Biochemist: The target is the cytochrome c-type biogenesis protein H TPR domain-containing protein from Enterobacterales.

Target sequence: MQDKIRANPQNSEQWALLGEYYLWQNDYSNSLLAYRQALQLRGENAELYAALATVLYYQASQHMTVQARAMIDKALALDSNEITALMLLASDAFMQANYAQAIELWQKVMDLNSPRINRTQLVESINMAKLLQRRSD

Starting minibinder sequence: LMEIILEEAKDVEKALKKAYNEVEELDKIMEDDGELERIAKEVFRYLFRHWIIGTLVNERKLKSQ

The two are predicted to dock like this:
Amino acid sequence: MQDKIRANPQNSEQWALLGEYYLWQNDYSNSLLAYRQALQLRGENAELYAALATVLYYQASQHMTVQARAMIDKALALDSNEITALMLLASDAFMQANYAQAIELWQKVMDLNSPRINRTQLVESINMAKLLQRRSD
Amino acid sequence: LMEIILEEAKDVEKALKKAYNEVEELDKIMEDDGELERIAKEVFRYLFRHWIIGTLVNERKLKSQ
């Protein structure tokens, strides 16, 4: 079984594509099934763990459950700079009014200078956290 | 106010900038700190979903819309 998991990389990629499709459609149950199949075929993968964390987080109505956090932790253990995992942590910190932590995490992502990230989006999110932090002070 | 921000959710950059500007204007006149915070979080909660999902890896597939 394991020897065949990577014999067809297209199958794992197709399962990840289905996971992504279902996530966009708010079909979290099918998204989880698809992403878990992709992970089983591909093995340890930071991006797939971050995708699973994303689905779990939104399935739980944007709540950082033990299950969602476990997937984030696995993603960051494999790649400490995994952007989706860092973004989930930052947005959850913002939602919990931990504005200092949200700003720190978004700054970390901005410092990675990744082409995957729109820097204007990061700036606007940091600005909002600073505004709310200022009022609470 | 919130309907306009949500209507622009397809363009996350524009929606985030507009959300910040609208909350900044409310900040000038709103006395209740908790209500301002609730409004800001509600709008950003909605926008974060599109943003975070958009960071998922397979970029060549992000154009499926």
């Amino acid at each position: 079984m394991q020897d065949k998991i990577r014999a067809n990389p297209q199958n794992s990629e197709q399962w990840a594509l289905l996971g992504e499709y279902y996530l966009w459609q708010n079909d979290y149950s099918n998204s989880l099934l698809a992403y878990r199949q992709a992970l089983q075929l591909r093995g340890e993968n930071a991006e797939l763990y971050a995708a699973l964390a994303t689905v779990l987080y939104y399935q739980a109505s944007q709540h950082m459950t033990v299950q969602a956090r476990a997937m984030i932790d696995k993603a960051l253990a494999l790649d400490s700079n995994e952007i989706t995992a860092l973004m989930l942590l930052a947005s959850d910190a913002f939602m919990q009014a931990n504005y200092a932590q949200a700003i720190e995490l978004w700054q970390k992502v901005m410092d990675l200078n990744s082409p995957r990230i729109n820097r204007t989006q990061l700036v606007e999110s940091i600005n909002m956290a600073k505004l709310l932090q200022r009022r609470s002070d | 106010l919130m309907e306009i921000i949500l209507e622009e959710a397809k363009d996350v950059e524009k929606a985030l900038k507009k959300a910040y500007n609208e909350v900044e204007e409310l900040d000038k006149i709103m006395e209740d700190d908790g209500e301002l915070e609730r409004i800001a979080k509600e709008v950003f909660r909605y926008l974060f979903r599109h943003w975070i999902i958009g960071t998922l890896v397979n970029e060549r597939k992000l154009k499926s819309q």

Structural biologist: All the structures and effects here are computational predictions, judged at the binding interface, and none is measured.

Biochemist: What does Glu37Lys do in the binder's second helix?

Structural biologist: Glu37 lies against the target's Tyr99 and hydrogen-bonds to it. Reversing the charge is predicted to be harmless but no improvement, so the parent sequence stays. Lysine keeps the contact without the hydrogen bond, suggesting that this bond contributes little.

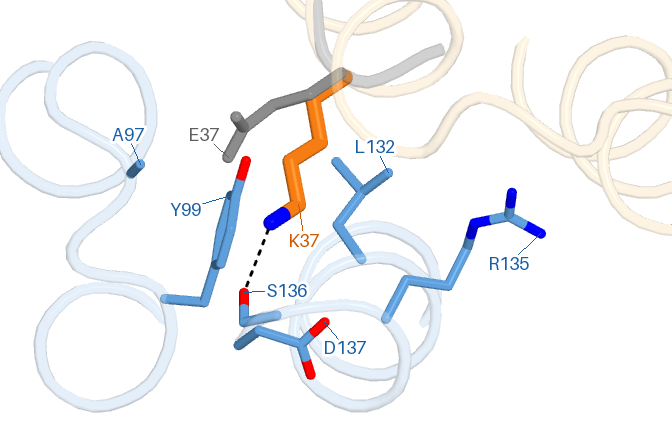
Glu37Lys near target Tyr99 and Leu132, with the old side chain in gray, the new one in orange and target residues in blue. Each close-up shows one of several predicted models, with close polar atoms joined by dashes; the text follows the consensus of the predictions, so the two can differ.

Biochemist: And Trp51Met, farther along that helix?

Structural biologist: Trp51 touches Met87, Gln121, Leu122 and Ser125 on the target, with a hydrogen bond to Gln121. Predicted affinity increases, and the mutation is carried forward. Methionine still meets Met87 and Gln121 but gives up the rest, including the bond. The contacts alone don't explain the gain; perhaps a flexible side chain fits more easily than a rigid indole.

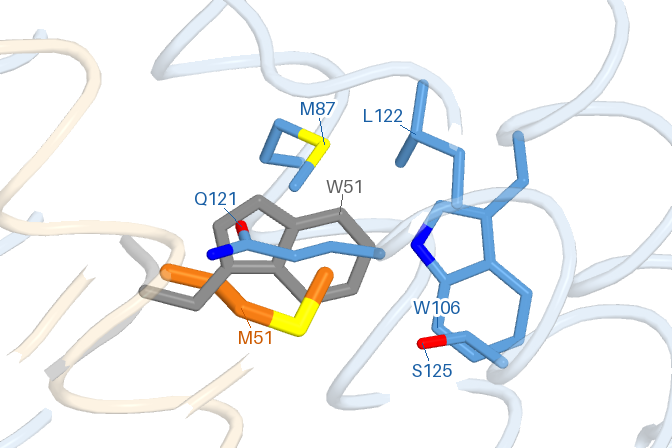
Trp51Met among target Met87, Gln121, Leu122 and Ser125.

Biochemist: How does Ile53Val compare with that new parent sequence?

Structural biologist: Ile53 rests on the target's Leu23 and Trp24. The variant scores about level and isn't kept. Valine reaches both residues, so isoleucine's extra carbon seems dispensable.

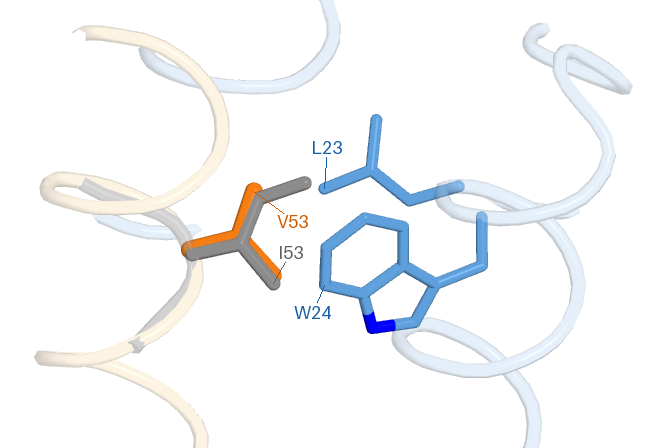
Ile53Val beside target Leu23 and Trp24.

Biochemist: What happens with Phe44Met?

Structural biologist: Phe44, in the second helix, sits against target Phe94 and Met128. This mutation is predicted to be helpful and joins the parent sequence. Methionine has the same partners, while binder Thr55 picks up target Ile117. A pliable chain may follow this hydrophobic surface better than a flat ring does.

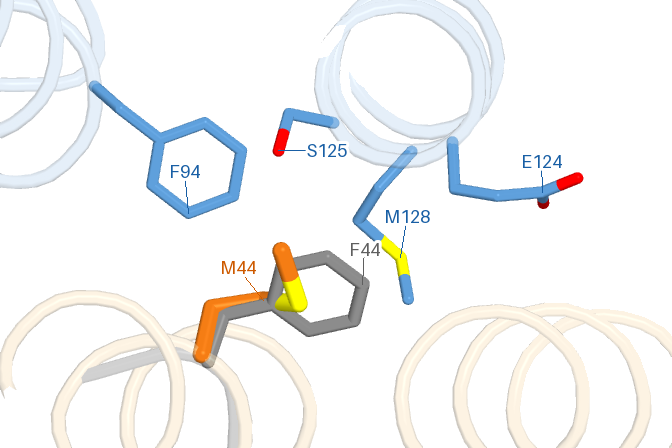
Phe44Met next to target Phe94 and Met128.

Biochemist: What about Glu24Leu + Glu59Asp, one in each helix?

Structural biologist: Glu24 contacts target Leu131. Glu59 touches target Arg116 and Glu47, the latter sharing its negative charge. The pair scores above the parent sequence, and both are retained. Leu24 only grazes target Met128 and Leu131, while Asp59 keeps the same neighbors, like charge included. Binder Tyr20 gains a hydrogen bond to the backbone of target Glu124, and earlier residues in the first helix lose contacts with target Thr120 and Gln121. That helix may settle differently, but neither mutation can be credited alone.

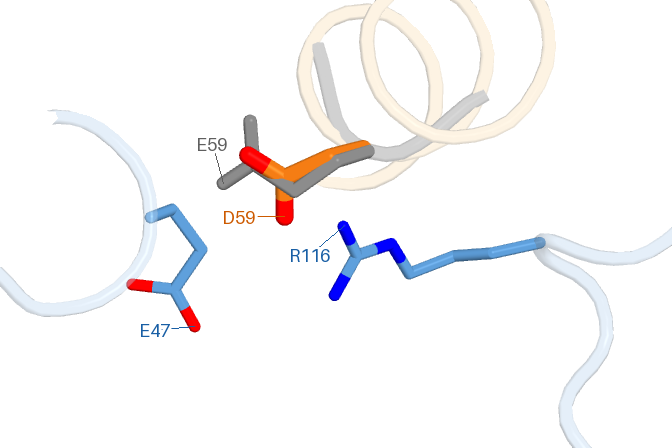
Glu59Asp with target Glu47 and Arg116.

Biochemist: How does Leu56Arg fare?

Structural biologist: Leu56, late in the second helix, nestles against target Ala51, Thr54 and Thr84. Predicted affinity decreases, so leucine stays. Arginine merely brushes target Glu20, Tyr35 and Glu47, and the binder's neighboring Thr55 loses its hydrogen bonds to target Thr84 and Arg116. The nearby acids apparently can't compensate for the lost nonpolar packing.

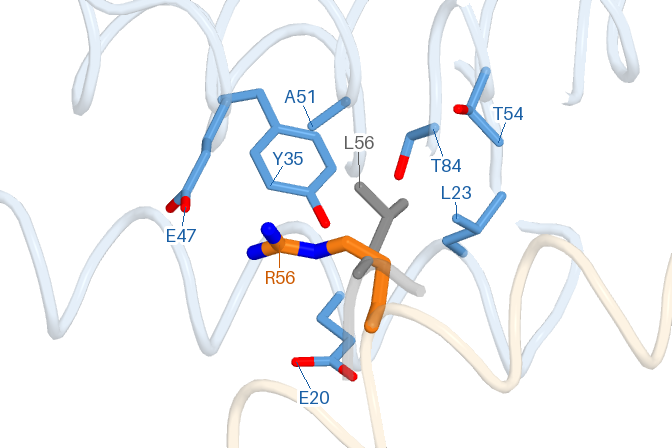
Leu56Arg amid target Glu20, Glu47, Ala51, Thr54 and Thr84.

Biochemist: And Ala40Phe, earlier in the same helix?

Structural biologist: Ala40 places its methyl group against target Leu132. The variant scores far below the parent sequence and is dropped. Phenylalanine makes only a glancing contact with target Met128. In the binder's first helix, Tyr20 loses target Glu124 and Asp27 loses target Leu131. The ring probably lacks room and disturbs how both helices sit.

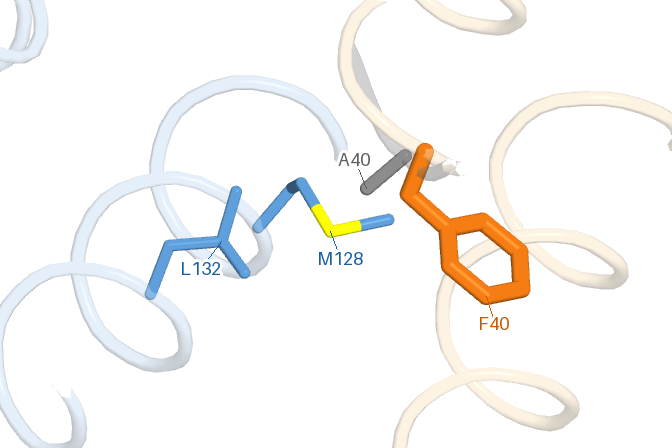
Ala40Phe near target Met128 and Leu132.

Biochemist: What does Leu56Met do?

Structural biologist: It replaces the leucine lying on target Ala51, Thr54 and Thr84. Predicted affinity is essentially unchanged, and the parent sequence stands. Methionine preserves those contacts and also reaches target Leu23 and Tyr35. Another hydrophobic chain seems acceptable here, though touching more residues brings no clear benefit.

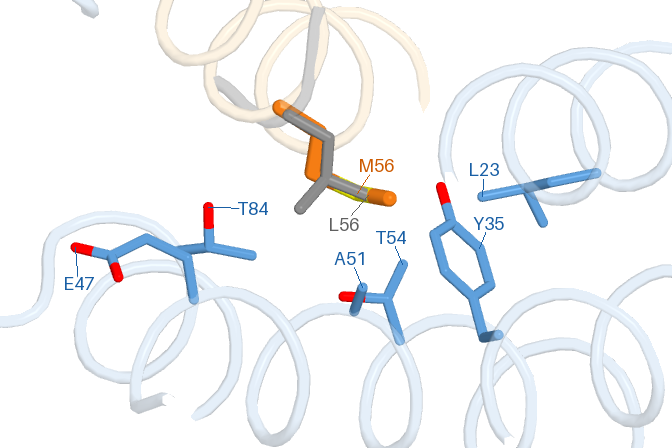
Leu56Met with target Leu23, Tyr35, Ala51, Thr54 and Thr84.

Biochemist: How about Lys41Gln?

Structural biologist: From the second helix, Lys41 runs along target Met95, Ala97 and Tyr99 and hydrogen-bonds to the Met95 backbone. The swap is predicted to be harmless, though it isn't adopted. Glutamine touches target Phe94 and Met95, bonding to the Phe94 backbone and to Tyr99. One set of polar contacts appears to replace another, with no need for the positive charge.

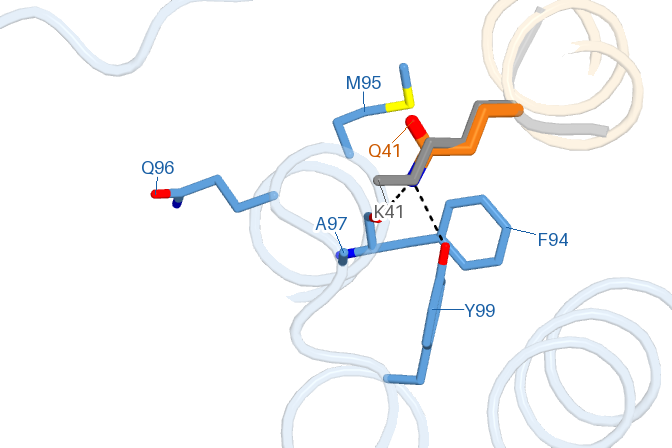
Lys41Gln alongside target Phe94, Met95, Ala97 and Tyr99.

Biochemist: At the binder's N-terminus, what comes of Leu1Ile?

Structural biologist: Leu1 leans on target Tyr21. This variant scores about the same as the parent sequence, which keeps leucine. Isoleucine meets the same ring, so the position of the branch probably matters little.

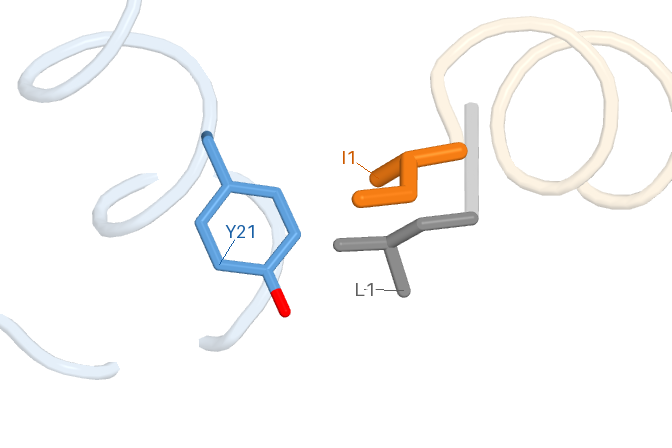
Leu1Ile beside target Tyr21.

Biochemist: And Leu1Phe?

Structural biologist: Here an aromatic ring replaces that leucine on target Tyr21. Predicted affinity again holds steady, and leucine remains. Phenylalanine touches target Met1 as well as Tyr21, and this terminal position seems to tolerate several hydrophobic shapes.

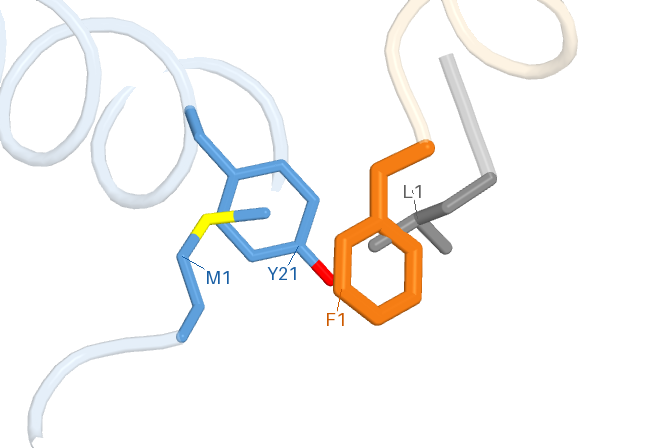
Leu1Phe with target Met1 and Tyr21.

Biochemist: What is the effect of Leu36Gln + Ala40Ile?

Structural biologist: These sit about a turn apart in the second helix, Leu36 against target Arg135 and Ala40 against target Leu132. Together the mutations are predicted to be harmful, and neither is kept. Gln36 finds no stable partner, and Ile40 hardly reaches target Met128. Binder Tyr20 and Asp27 lose the same contacts as with Ala40Phe. That resemblance suggests crowding at position 40, although losing Leu36 could also contribute.

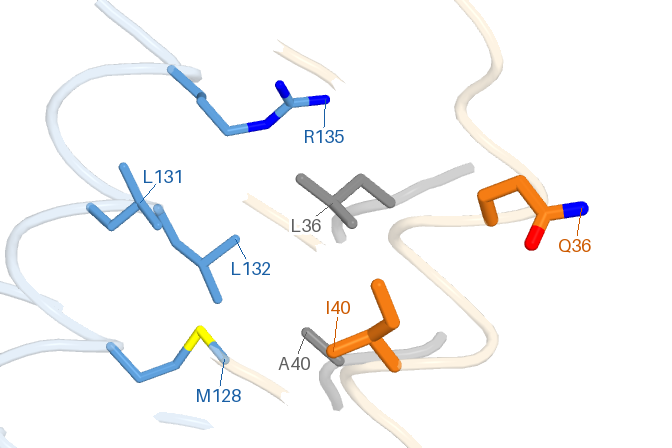
Leu36Gln + Ala40Ile near target Met128, Leu131, Leu132 and Arg135.

Biochemist: Where does Thr55Trp land?

Structural biologist: Thr55, in the second helix, touches target Ile83 and hydrogen-bonds to target Thr84, while its backbone bonds to target Arg116. The variant scores below the parent sequence and is set aside. Tryptophan spreads over target Ile83, Thr84, Met87, Arg116 and Ile117 and still bonds to Thr84. However, the backbone bond to Arg116 disappears, as does the one between binder Tyr20 and target Glu124. Accommodating the large ring may shift the binder at a cost to contacts elsewhere.

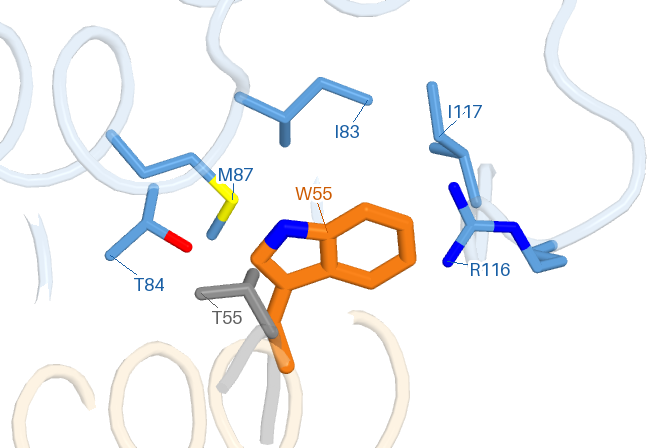
Thr55Trp among target Ile83, Thr84, Met87, Arg116 and Ile117.

Biochemist: What about Arg49Lys, in the middle of that helix?

Structural biologist: Arg49 hydrogen-bonds to target Asn26 and the backbone of target Leu23. It also lies against target Tyr58, bonding to it through its own backbone. The mutation is predicted to be neutral, so arginine stays. Lysine keeps the Asn26 and Tyr58 interactions and trades Leu23 for a bond to target Tyr28. Either long, basic side chain seems to suit this polar patch.

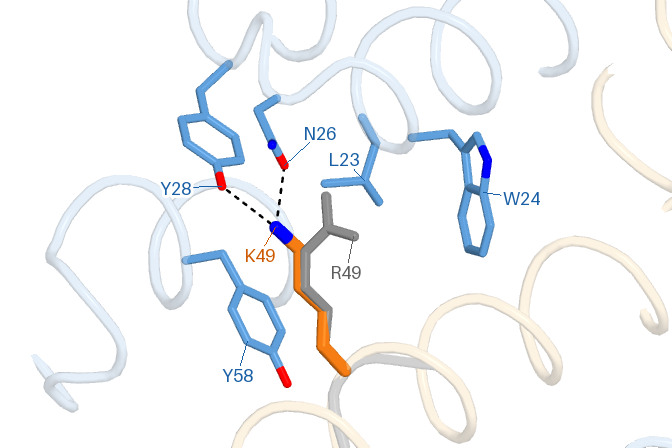
Arg49Lys with target Leu23, Asn26, Tyr28 and Tyr58.

Biochemist: What happens with Leu56Gly?

Structural biologist: This removes the side chain that meets target Ala51, Thr54 and Thr84. Predicted affinity decreases sharply, and the parent sequence is unchanged. Glycine has only a faint contact with target Glu20, and binder Tyr20 and Asp27 again lose contacts. Missing hydrophobic packing is a likely cause, consistent with methionine being tolerated and arginine not. Glycine may also loosen the helix.

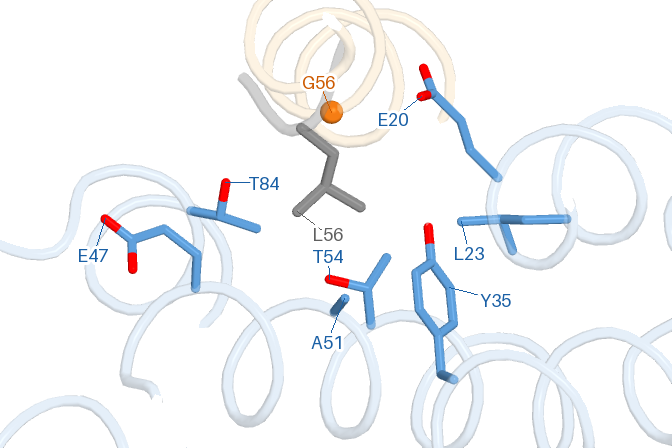
Leu56Gly near target Glu20, Ala51, Thr54 and Thr84.

Biochemist: And Gly54Met?

Structural biologist: Gly54, also in the second helix, scarcely contacts target Arg116. The mutation is predicted to be helpful and is kept. Methionine itself only skims target Trp24 and Arg116. Elsewhere, binder Leu1 gains target Leu17 and Leu18, and binder Val12 gains Trp24, while some C-terminal contacts go, including a salt bridge from binder Lys63 to target Glu47. The benefit may be indirect: methionine favors a helix more than glycine does, and could help position the binder's N-terminal end.

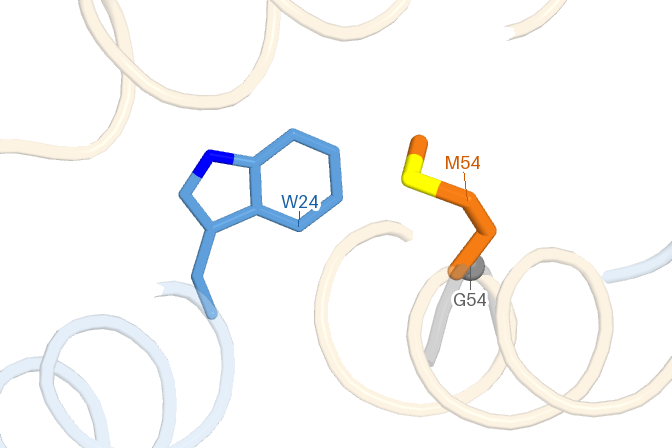
Gly54Met beside target Trp24.

Biochemist: Which design comes out best overall?

Structural biologist: The one carrying Glu24Leu + Phe44Met + Trp51Met + Gly54Met + Glu59Asp. It scores far above the starting design, and its interface is predicted with confidence.

Its sequence is: LMEIILEEAKDVEKALKKAYNEVLELDKIMEDDGELERIAKEVMRYLFRHMIIMTLVNDRKLKSQ

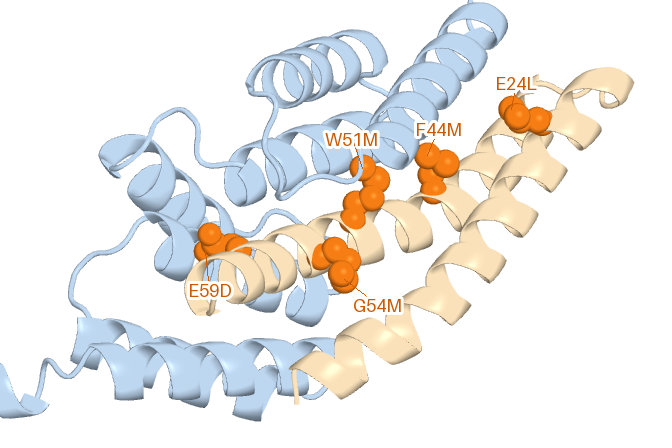
The whole final complex, with the target in pale blue, the binder in pale orange and side chains that differ from the start as orange spheres.

Biochemist: So what does this target want from a binder?

Structural biologist: The predictions favor a second helix with a largely hydrophobic face. Methionine is preferred to the original aromatics at binder position 44, against target Phe94 and Met128, and at 51, against target Met87 and Gln121. It also beats glycine at 54. Position 56 suits leucine or methionine, facing target Ala51, Thr54 and Thr84, and 53 accepts isoleucine or valine. Binder Phe48 and Ile52 fill out this face, though no variant tests them.

Around it, the models place polar contacts: binder Thr55 with target Thr84, arginine or lysine at 49 with target Asn26, binder Tyr20 with the backbone of target Glu124, and binder Asp27 and Asp33 with target Arg135. The binder's Leu24 and Asp59 are favored as a pair, while positions 1, 37 and 41 tolerate the substitutions tried.

The predictions favor keeping alanine at 40 and threonine at 55, avoiding bulky replacements at either, and avoiding arginine or glycine at 56. Across this interface, a side chain's fit appears to matter more than how many target residues it touches.